The target is an ASCH domain-containing protein from candidate division MSBL1.

Target sequence: MDRLFVPLKTEPFQWFRSGKKKWELRGISSQFNRDTVVPSRSVELRKGYNGESIWGIVDCVETFGSLESVVDNLDFRAIIPPTETRGGFLSRAKELLSGYDEFIAFRVLIEDKEK

Starting binder sequence: EELRKRILRILRNIYRFLVRAARRNPRFRRLIDQIRDFMVFLMSGDITEEDEENLEDWFEQFWRDFMRDLRYVLRR

Folding the sequences together gives this model.
């Protein structure tokens, strides 16, 4: 199975690099769903569409029918580290995922690089 | 900032076209999702100075990937 491509803006990319962000949250689509986001699949976390990449694997996968259920079940600081409250996370996530009514979250285990 | 608005305008037009095309050929649905994902990527959150510097290059790479997949769907 080919790698899962995950383009990220600069800040979310840096949050993964620093270890503060563990989970990527996306709206369910043909690119991100339970058939495509499966445990052990390789993940390319890329800065933008042509930048550097951090590689990892999908650790675990959860689907949700609302963003409220996301914060009820996951540590929102591990998704959007700068958010300090449930309401702050929900406001930010609703802005980011406007137009979706189903959501998928997956935890990424970053591969260690030797050298 | 004006570049982001121009890109979104182009993408919305393509999106509308693909939605119509998908009524006849479901193979376009993946392309619709690619456009939607990129538009979400562009609209989400605050854009840093570094993001602004890379926006044109990100669109060019997205466009190359999109056109490759579109050609595959069209088989010509």
């Amino acid at each position: 199975m080919d790698r899962l491509f995950v383009p990220l803006k600069t800040e979310p990319f840096q949050w993964f690099r620093s270890g503060k962000k563990k989970w990527e949250l996306r709206g369910i689509s043909s690119q991100f769903n339970r058939d495509t986001v499966v445990p052990s699949r390789s993940v390319e976390l890329r800065k933008g569409y042509n930048g550097e990449s951090i590689w990892g694997i999908v650790d675990c996968v959860e689907t949700f029918g609302s963003l409220e259920s996301v914060v009820d079940n996951l540590d929102f600081r591990a998704i959007i580290p700068p958010t300090e409250t449930r309401g702050g996370f929900l406001s930010r996530a609703k802005e980011l995922l406007s137009g979706y009514d189903e959501f998928i979250a997956f935890r990424v285990l970053i591969e260690d690089k030797e050298k | 900032e004006e570049l982001r608005k121009r890109i979104l305008r182009i993408l919305r037009n393509i999106y509308r076209f693909l939605v119509r095309a998908a009524r006849r050929n479901p193979r376009f649905r993946r392309l619709i999702d690619q456009i939607r994902d990129f538009m979400v990527f562009l609209m989400s959150g605050d854009i840093t100075e570094e993001d602004e510097e890379n926006l044109e290059d990100w669109f060019e790479q997205f466009w190359r990937d999109f056109m490759r997949d579109l050609r595959y769907v069209l088989r010509r």

All structures and binding effects here are model predictions, and experiments might show something different.

The first design makes the substitution L11K in the binder's first helix, where Leu11 has no stable contact with the target. It is superior by the score and becomes the parent sequence. Lys11 makes no lasting contact either, so the contacts at this position do not explain the gain. Elsewhere, binder Asp37 gains packing against target Phe32, and Val40 against target Leu96 and Leu97, while binder Phe41 loses a backbone hydrogen bond to target Lys9.

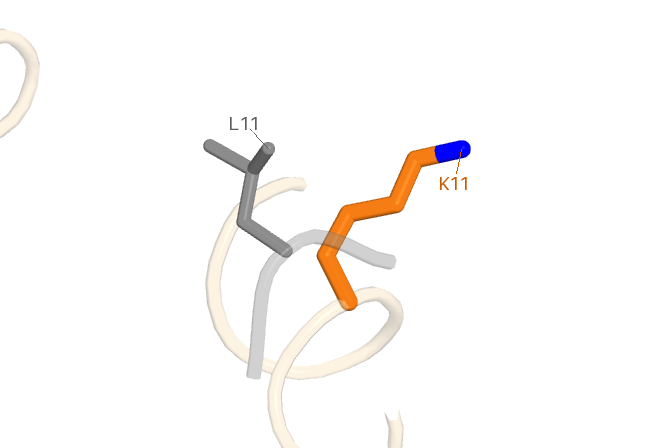
L11K is shown with the old side chain in gray and the new one in orange; target residues, blue in these close-ups, are too distant to appear here. These views use one predicted model apiece and draw its polar contacts as dashes; the discussion ignores those that don't recur across predictions.

The next design combines R36Y, F38D, L42Y and E50Q. In the second helix, Arg36 bonds to the backbone of target Gly99 and rests on Tyr100, Phe38 lies against target Tyr49, and the Leu42 backbone bonds to target Lys9. Glu50, in the third helix, forms a salt bridge with target Lys47. The predicted effect is strongly negative, and the parent sequence stays. No reliable binding pose emerges. Losing both aromatic packing and a charge pair could be costly, but the substitutions cannot be judged separately.

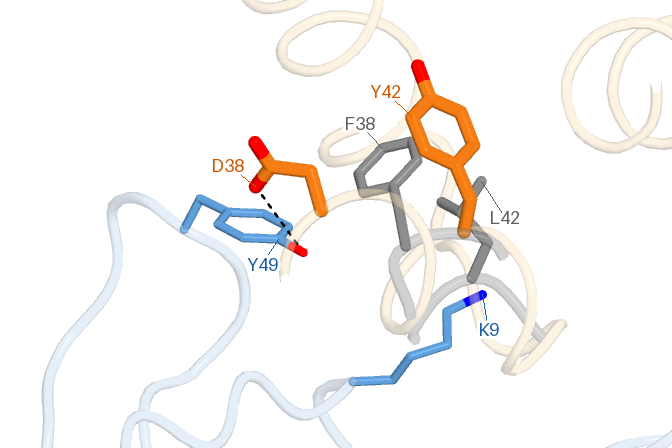
F38D and L42Y are shown with target Lys9 and Tyr49.

D37Q and F62H alter Asp37, which sits against target Gln31 and Phe32, and Phe62, which grazes target Tyr49. This design is inferior by the score and is dropped. Gln37 hydrogen-bonds to target Arg26, Ser29 and Tyr100, but His62 has no consistent contact. Binder Val40 also loses its packing with target Leu96, and Thr48 with target Glu11. Added hydrogen bonds need not outweigh lost packing, perhaps because polar groups must shed water to form them.

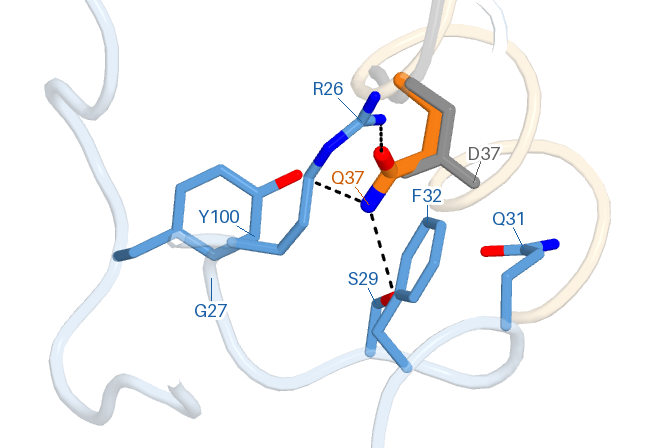
D37Q is shown with target residues including Arg26, Ser29, Phe32 and Tyr100.

D46E comes together with N54L. Asp46, in the loop between the second and third helices, bonds through its backbone to target Glu11, which brings their negative charges close. Asn54 only brushes target Asn50. The pair is predicted to destabilize the complex greatly and is set aside. The binder has no dependable placement. Glutamate keeps the charge and lengthens its reach, which may worsen repulsion, though Leu54 could also be responsible.

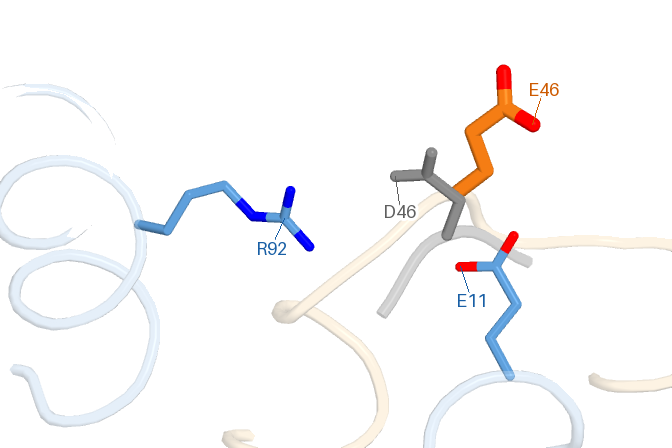
D46E, overlaid on the earlier design's pose, is shown with target Glu11 and Arg92.

W58R replaces a third-helix tryptophan that lies against target Lys9, Gly48 and Tyr49 and hydrogen-bonds to Asn50. The design is far inferior by the score, with no trustworthy pose, and is discarded. As a lone substitution, it shows that this position matters to the prediction. The broad indole ring probably covers this patch in a way that a flexible arginine cannot, and a positive charge beside target Lys9 may add to the cost.

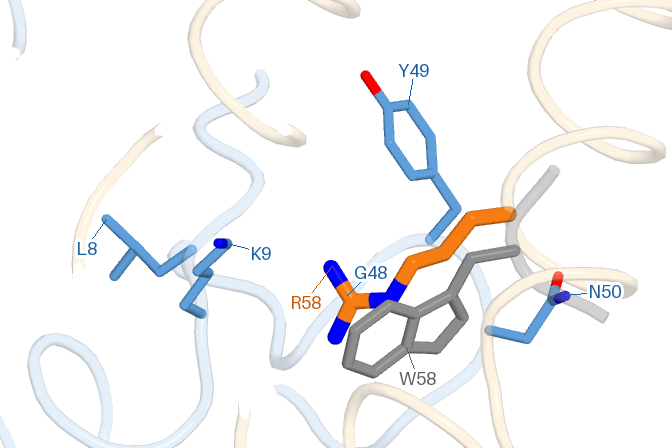
W58R is shown with target Leu8, Lys9, Gly48, Tyr49 and Asn50.

Another design carries D33Y, I47Y, D51Q and Q61M. Binder Asp33 touches target Ser29 and hydrogen-bonds to Ser30, and Ile47 skims target Lys9. Asp51 rests on that lysine and bonds to the backbone and side chain of target Thr10, while Gln61 meets target Tyr49. The predicted effect is sharply negative, so none is kept. The pose is uncertain. Short carboxylates accept hydrogen bonds well from hydroxyl and backbone NH groups, so removing the aspartates is a plausible but unisolated cause.

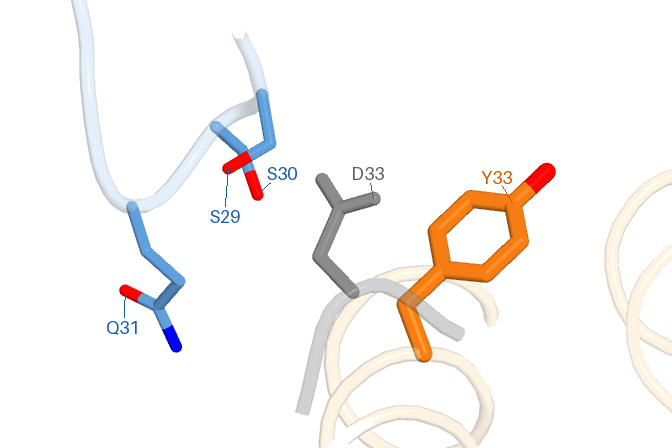
D33Y, overlaid on the earlier design's pose, is shown with target Ser29, Ser30 and Gln31.

R36M and D46N revisit binder Arg36, beside target Gly99 and Tyr100, and Asp46, beside target Glu11. Together they are predicted to stabilize the complex, and both enter the parent sequence. Met36 gives up the bond to Gly99 but still packs against Tyr100. Asn46 keeps its backbone bond to Glu11 and adds packing and a side-chain hydrogen bond, while binder Trp58 loses its bond to target Asn50. Replacing a repelling carboxylate with a similarly sized donor is a likely benefit, although Met36 may share the credit.

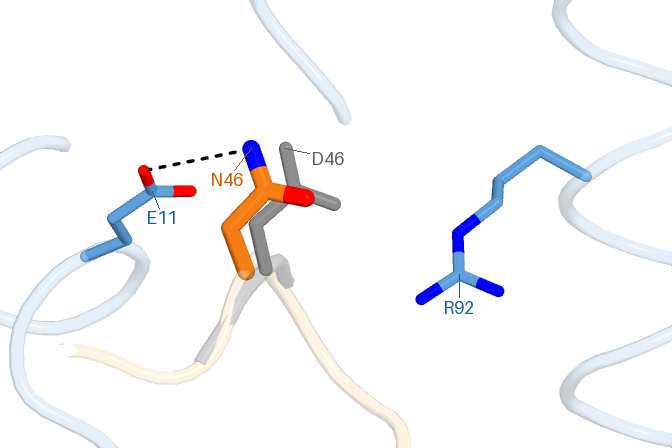
D46N is shown with target Glu11 and Arg92.

L42W changes a residue whose contact with target Lys9 is a backbone hydrogen bond. By the score it is much inferior, and Leu42 stays. The binder no longer docks convincingly. A bulky ring may disturb the helix end that presents this backbone to the target, an inference that also fits the earlier design containing Tyr42.

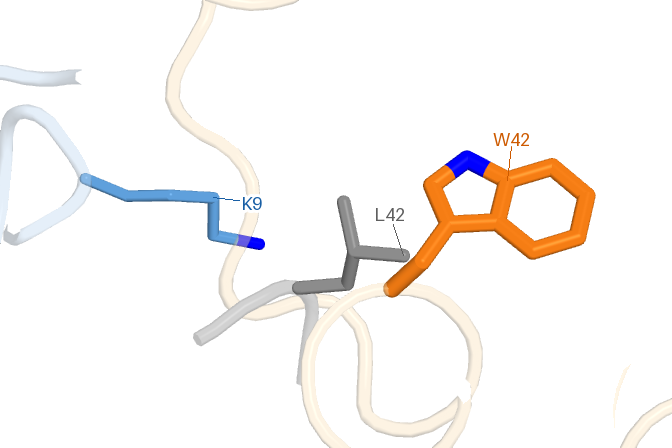
L42W, overlaid on the earlier design's pose, is shown with target Lys9.

F41I is paired with S44Y. Binder Phe41 nestles among target Pro7, Leu8, Lys9, Gly48 and Tyr49, and the backbone of loop residue Ser44 bonds to target Lys9. The design is predicted to destabilize the complex substantially and is not retained. Tyr44 keeps the backbone bond, packs against target Pro12, Ile80 and Leu96, and bonds to Lys21 and Glu24. Ile41, however, reaches only Pro7. The shorter, branched side chain probably leaves the site underfilled, though tyrosine's bulk may carry its own cost.

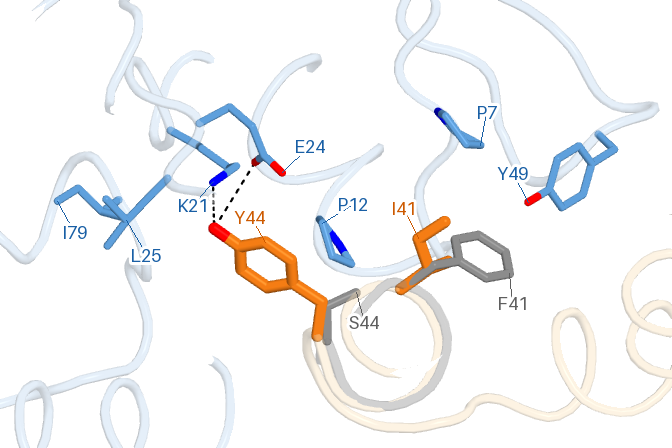
S44Y and F41I are shown with target residues including Pro7, Pro12, Lys21, Glu24 and Tyr49.

G45S and W58I alter Gly45, whose backbone bonds to target Lys9, and Trp58, which covers target Lys9, Gly48 and Tyr49. The predicted effect is large and negative, leaving the parent sequence unchanged. No clear pose is found. Isoleucine is hydrophobic but lacks tryptophan's flat surface, and serine may restrict a loop shape that glycine allows.

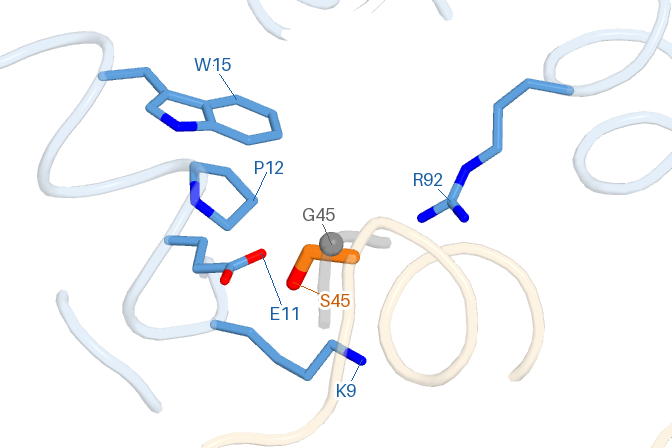
G45S is shown with target Lys9, Glu11, Pro12, Trp15 and Arg92.

W58I appears again with S44L, changing the ring against target Gly48 and Tyr49 and the serine backbone-bonded to target Lys9. This design is far inferior by the score, lacks a reliable pose and is dropped. The share due to Leu44 is unknown, but these replacements of Trp58, whether charged or aliphatic, all fit a need for its ring.

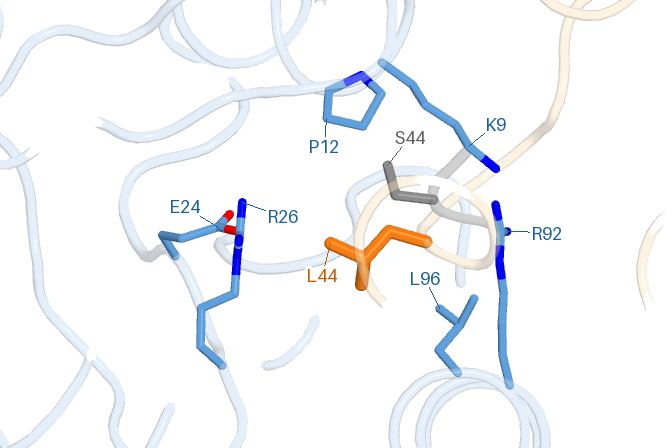
S44L is shown with target residues including Lys9, Pro12, Glu24 and Leu96.

R30L, F41Y, M43V and S44D come next. Binder Arg30 lightly touches target Ser30 and Gln31, and Phe41 fills the site between target Pro7 and Tyr49. Met43 rests on target Glu95 and Leu96 and bonds through its backbone to Arg92, while Ser44 bonds to target Lys9. The set is predicted to destabilize the complex severely and is discarded. With no credible pose, causes are speculative: Tyr41 may bury a hydroxyl, Val43 is less suited to a helix, and Asp44 may repel target Glu24.

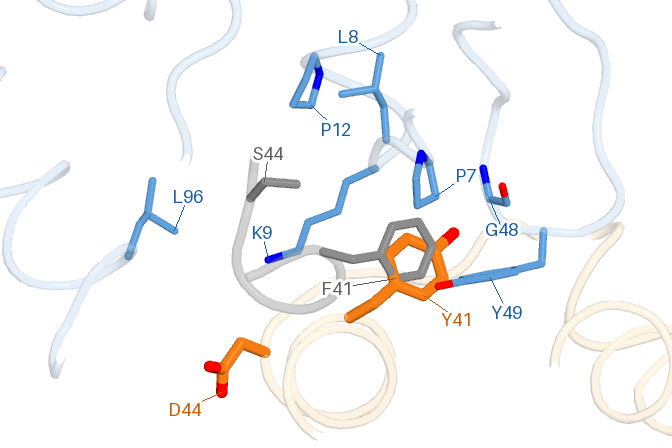
F41Y and S44D are shown with target residues including Pro7, Lys9, Pro12, Tyr49 and Leu96.

Q34L accompanies F41I, changing a glutamine that grazes target Gln31 and the phenylalanine between target Pro7 and Tyr49. The predicted effect is negative, and the parent sequence stands. Leu34 remains peripheral, and Ile41 again touches only Pro7. Binder Phe38 loses its packing with target Tyr49, although Asp37 gains a bond to target Tyr100. The repeated loss of packing suggests that position 41 needs the reach of a ring.

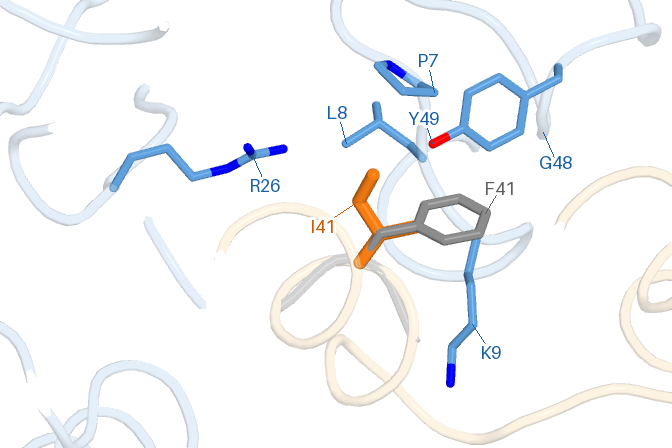
F41I is shown with target residues including Pro7, Leu8, Lys9, Gly48 and Tyr49.

R12Y and S44Q replace Arg12, which has no persistent target contact, and Ser44, with its backbone bond to target Lys9. The design is superior by the score and becomes the parent sequence. Tyr12 makes no firm contact. Gln44 preserves the backbone bond, packs against target Pro12 and Leu96, and hydrogen-bonds to Lys21 and Glu24. Its amide can both donate and accept, which suits these oppositely charged partners and probably helps. Tyr44 makes similar contacts, but in a design that also lacks Phe41, so the two cannot be compared directly.

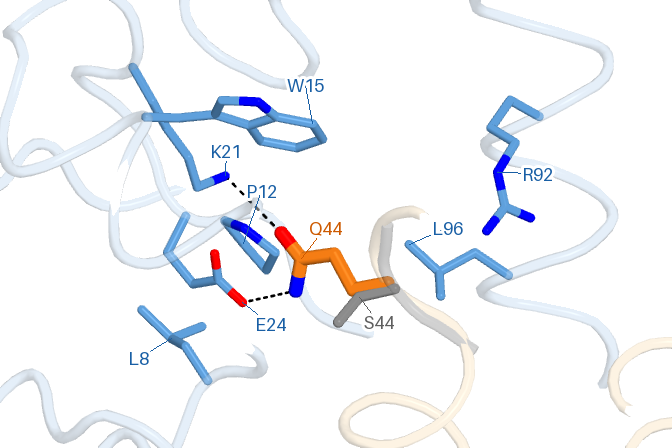
S44Q is shown with target residues including Pro12, Lys21, Glu24 and Leu96.

E1N, Y15E, V19R and D57E are made together. Binder Glu1 and Val19 have no regular target contact, Tyr15 brushes target Gly99, and Asp57 brushes target Asn50. The predicted effect is positive, and all are carried forward. Glu15 hydrogen-bonds to target Ser98 and the Gly99 backbone, while Arg19 bonds to that backbone and forms a salt bridge with target Asp101. Asn1 and Glu57 add no contacts. Binder Lys11 now bonds to target Ser98 and the Glu95 backbone, and Tyr12 meets Glu95, though binder Met43 loses its packing. The gain likely comes from engaging the first helix with this polar edge of the target.

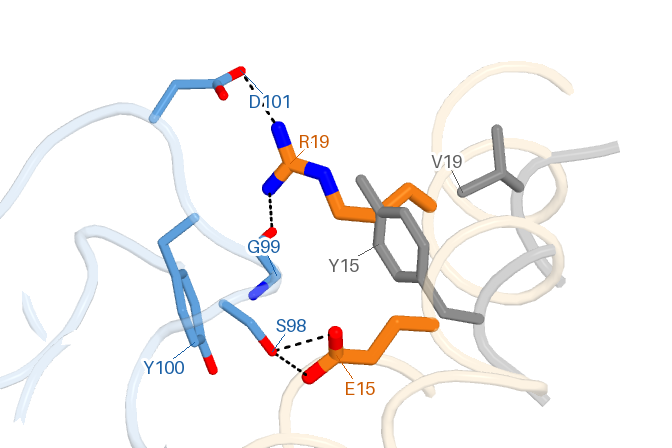
Y15E and V19R are shown with target Ser98, Gly99, Tyr100 and Asp101.

Q34D and D37N exchange amide and acid groups at binder Gln34, which skims target Gln31, and Asp37, which rests on target Gln31 and Phe32. The predicted effect is about neutral, so the parent sequence is kept. Asp34 bonds to Gln31, and Asn37 bonds to target Ser29 and Gln31 while still touching Phe32. These bonds may simply replace ones made with water.

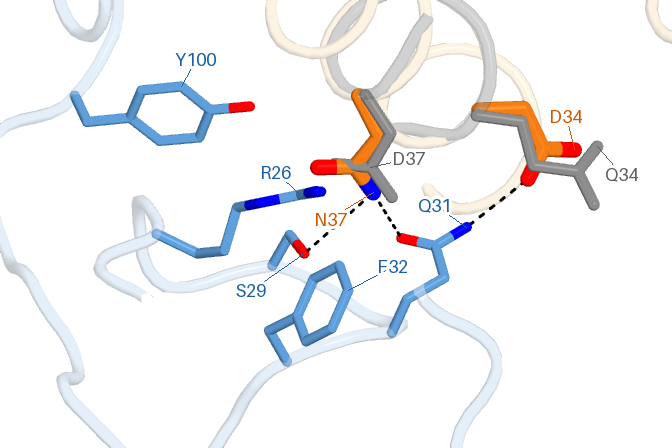
D37N and Q34D are shown with target Arg26, Ser29, Gln31, Phe32 and Tyr100.

The best design, far superior to the start by the score and with a confidently predicted interface, carries E1N, L11K, R12Y, Y15E, V19R, R36M, S44Q, D46N and D57E.

Final binder sequence: NELRKRILRIKYNIERFLRRAARRNPRFRRLIDQIMDFMVFLMQGNITEEDEENLEEWFEQFWRDFMRDLRYVLRR

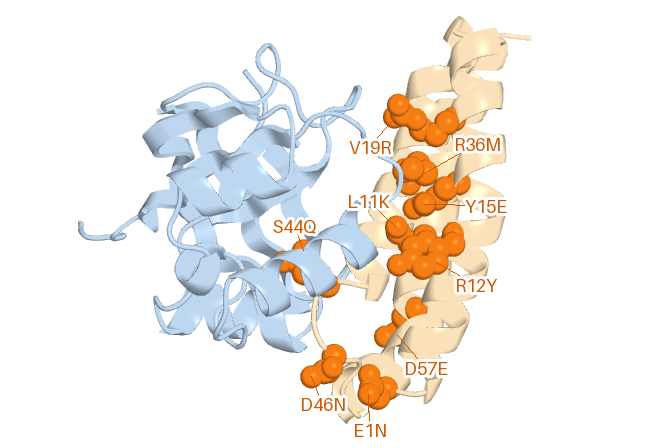
The final complex is shown with the target in pale blue, the binder in pale orange and the side chains that differ from the start as orange spheres.

The predictions favor a binder that covers the target's Lys9, Gly48 and Tyr49 with aromatic rings, Phe41 and Trp58, supported by Phe38. They favor keeping Leu42 and the following loop, whose backbone bonds to target Lys9 and Glu11. The best design also retains Asp33 and Asp51 against target Ser30 and Thr10, Glu50 against target Lys47, and nonpolar packing by Val40 against target Leu96 and Leu97.

Around this core, the favored side chains match their neighbors, though each arrives with other substitutions: Gln44 between target Lys21 and Glu24, neutral Asn46 beside target Glu11, Met36 on target Tyr100, and Lys11, Glu15 and Arg19 along target residues 95 to 101. The predictions argue against removing the rings at binder positions 41 and 58, adding bulk at 42 and, less certainly, keeping an acid at 46. Extra hydrogen bonds from binder positions 34 and 37 bring no predicted gain in the combinations tried.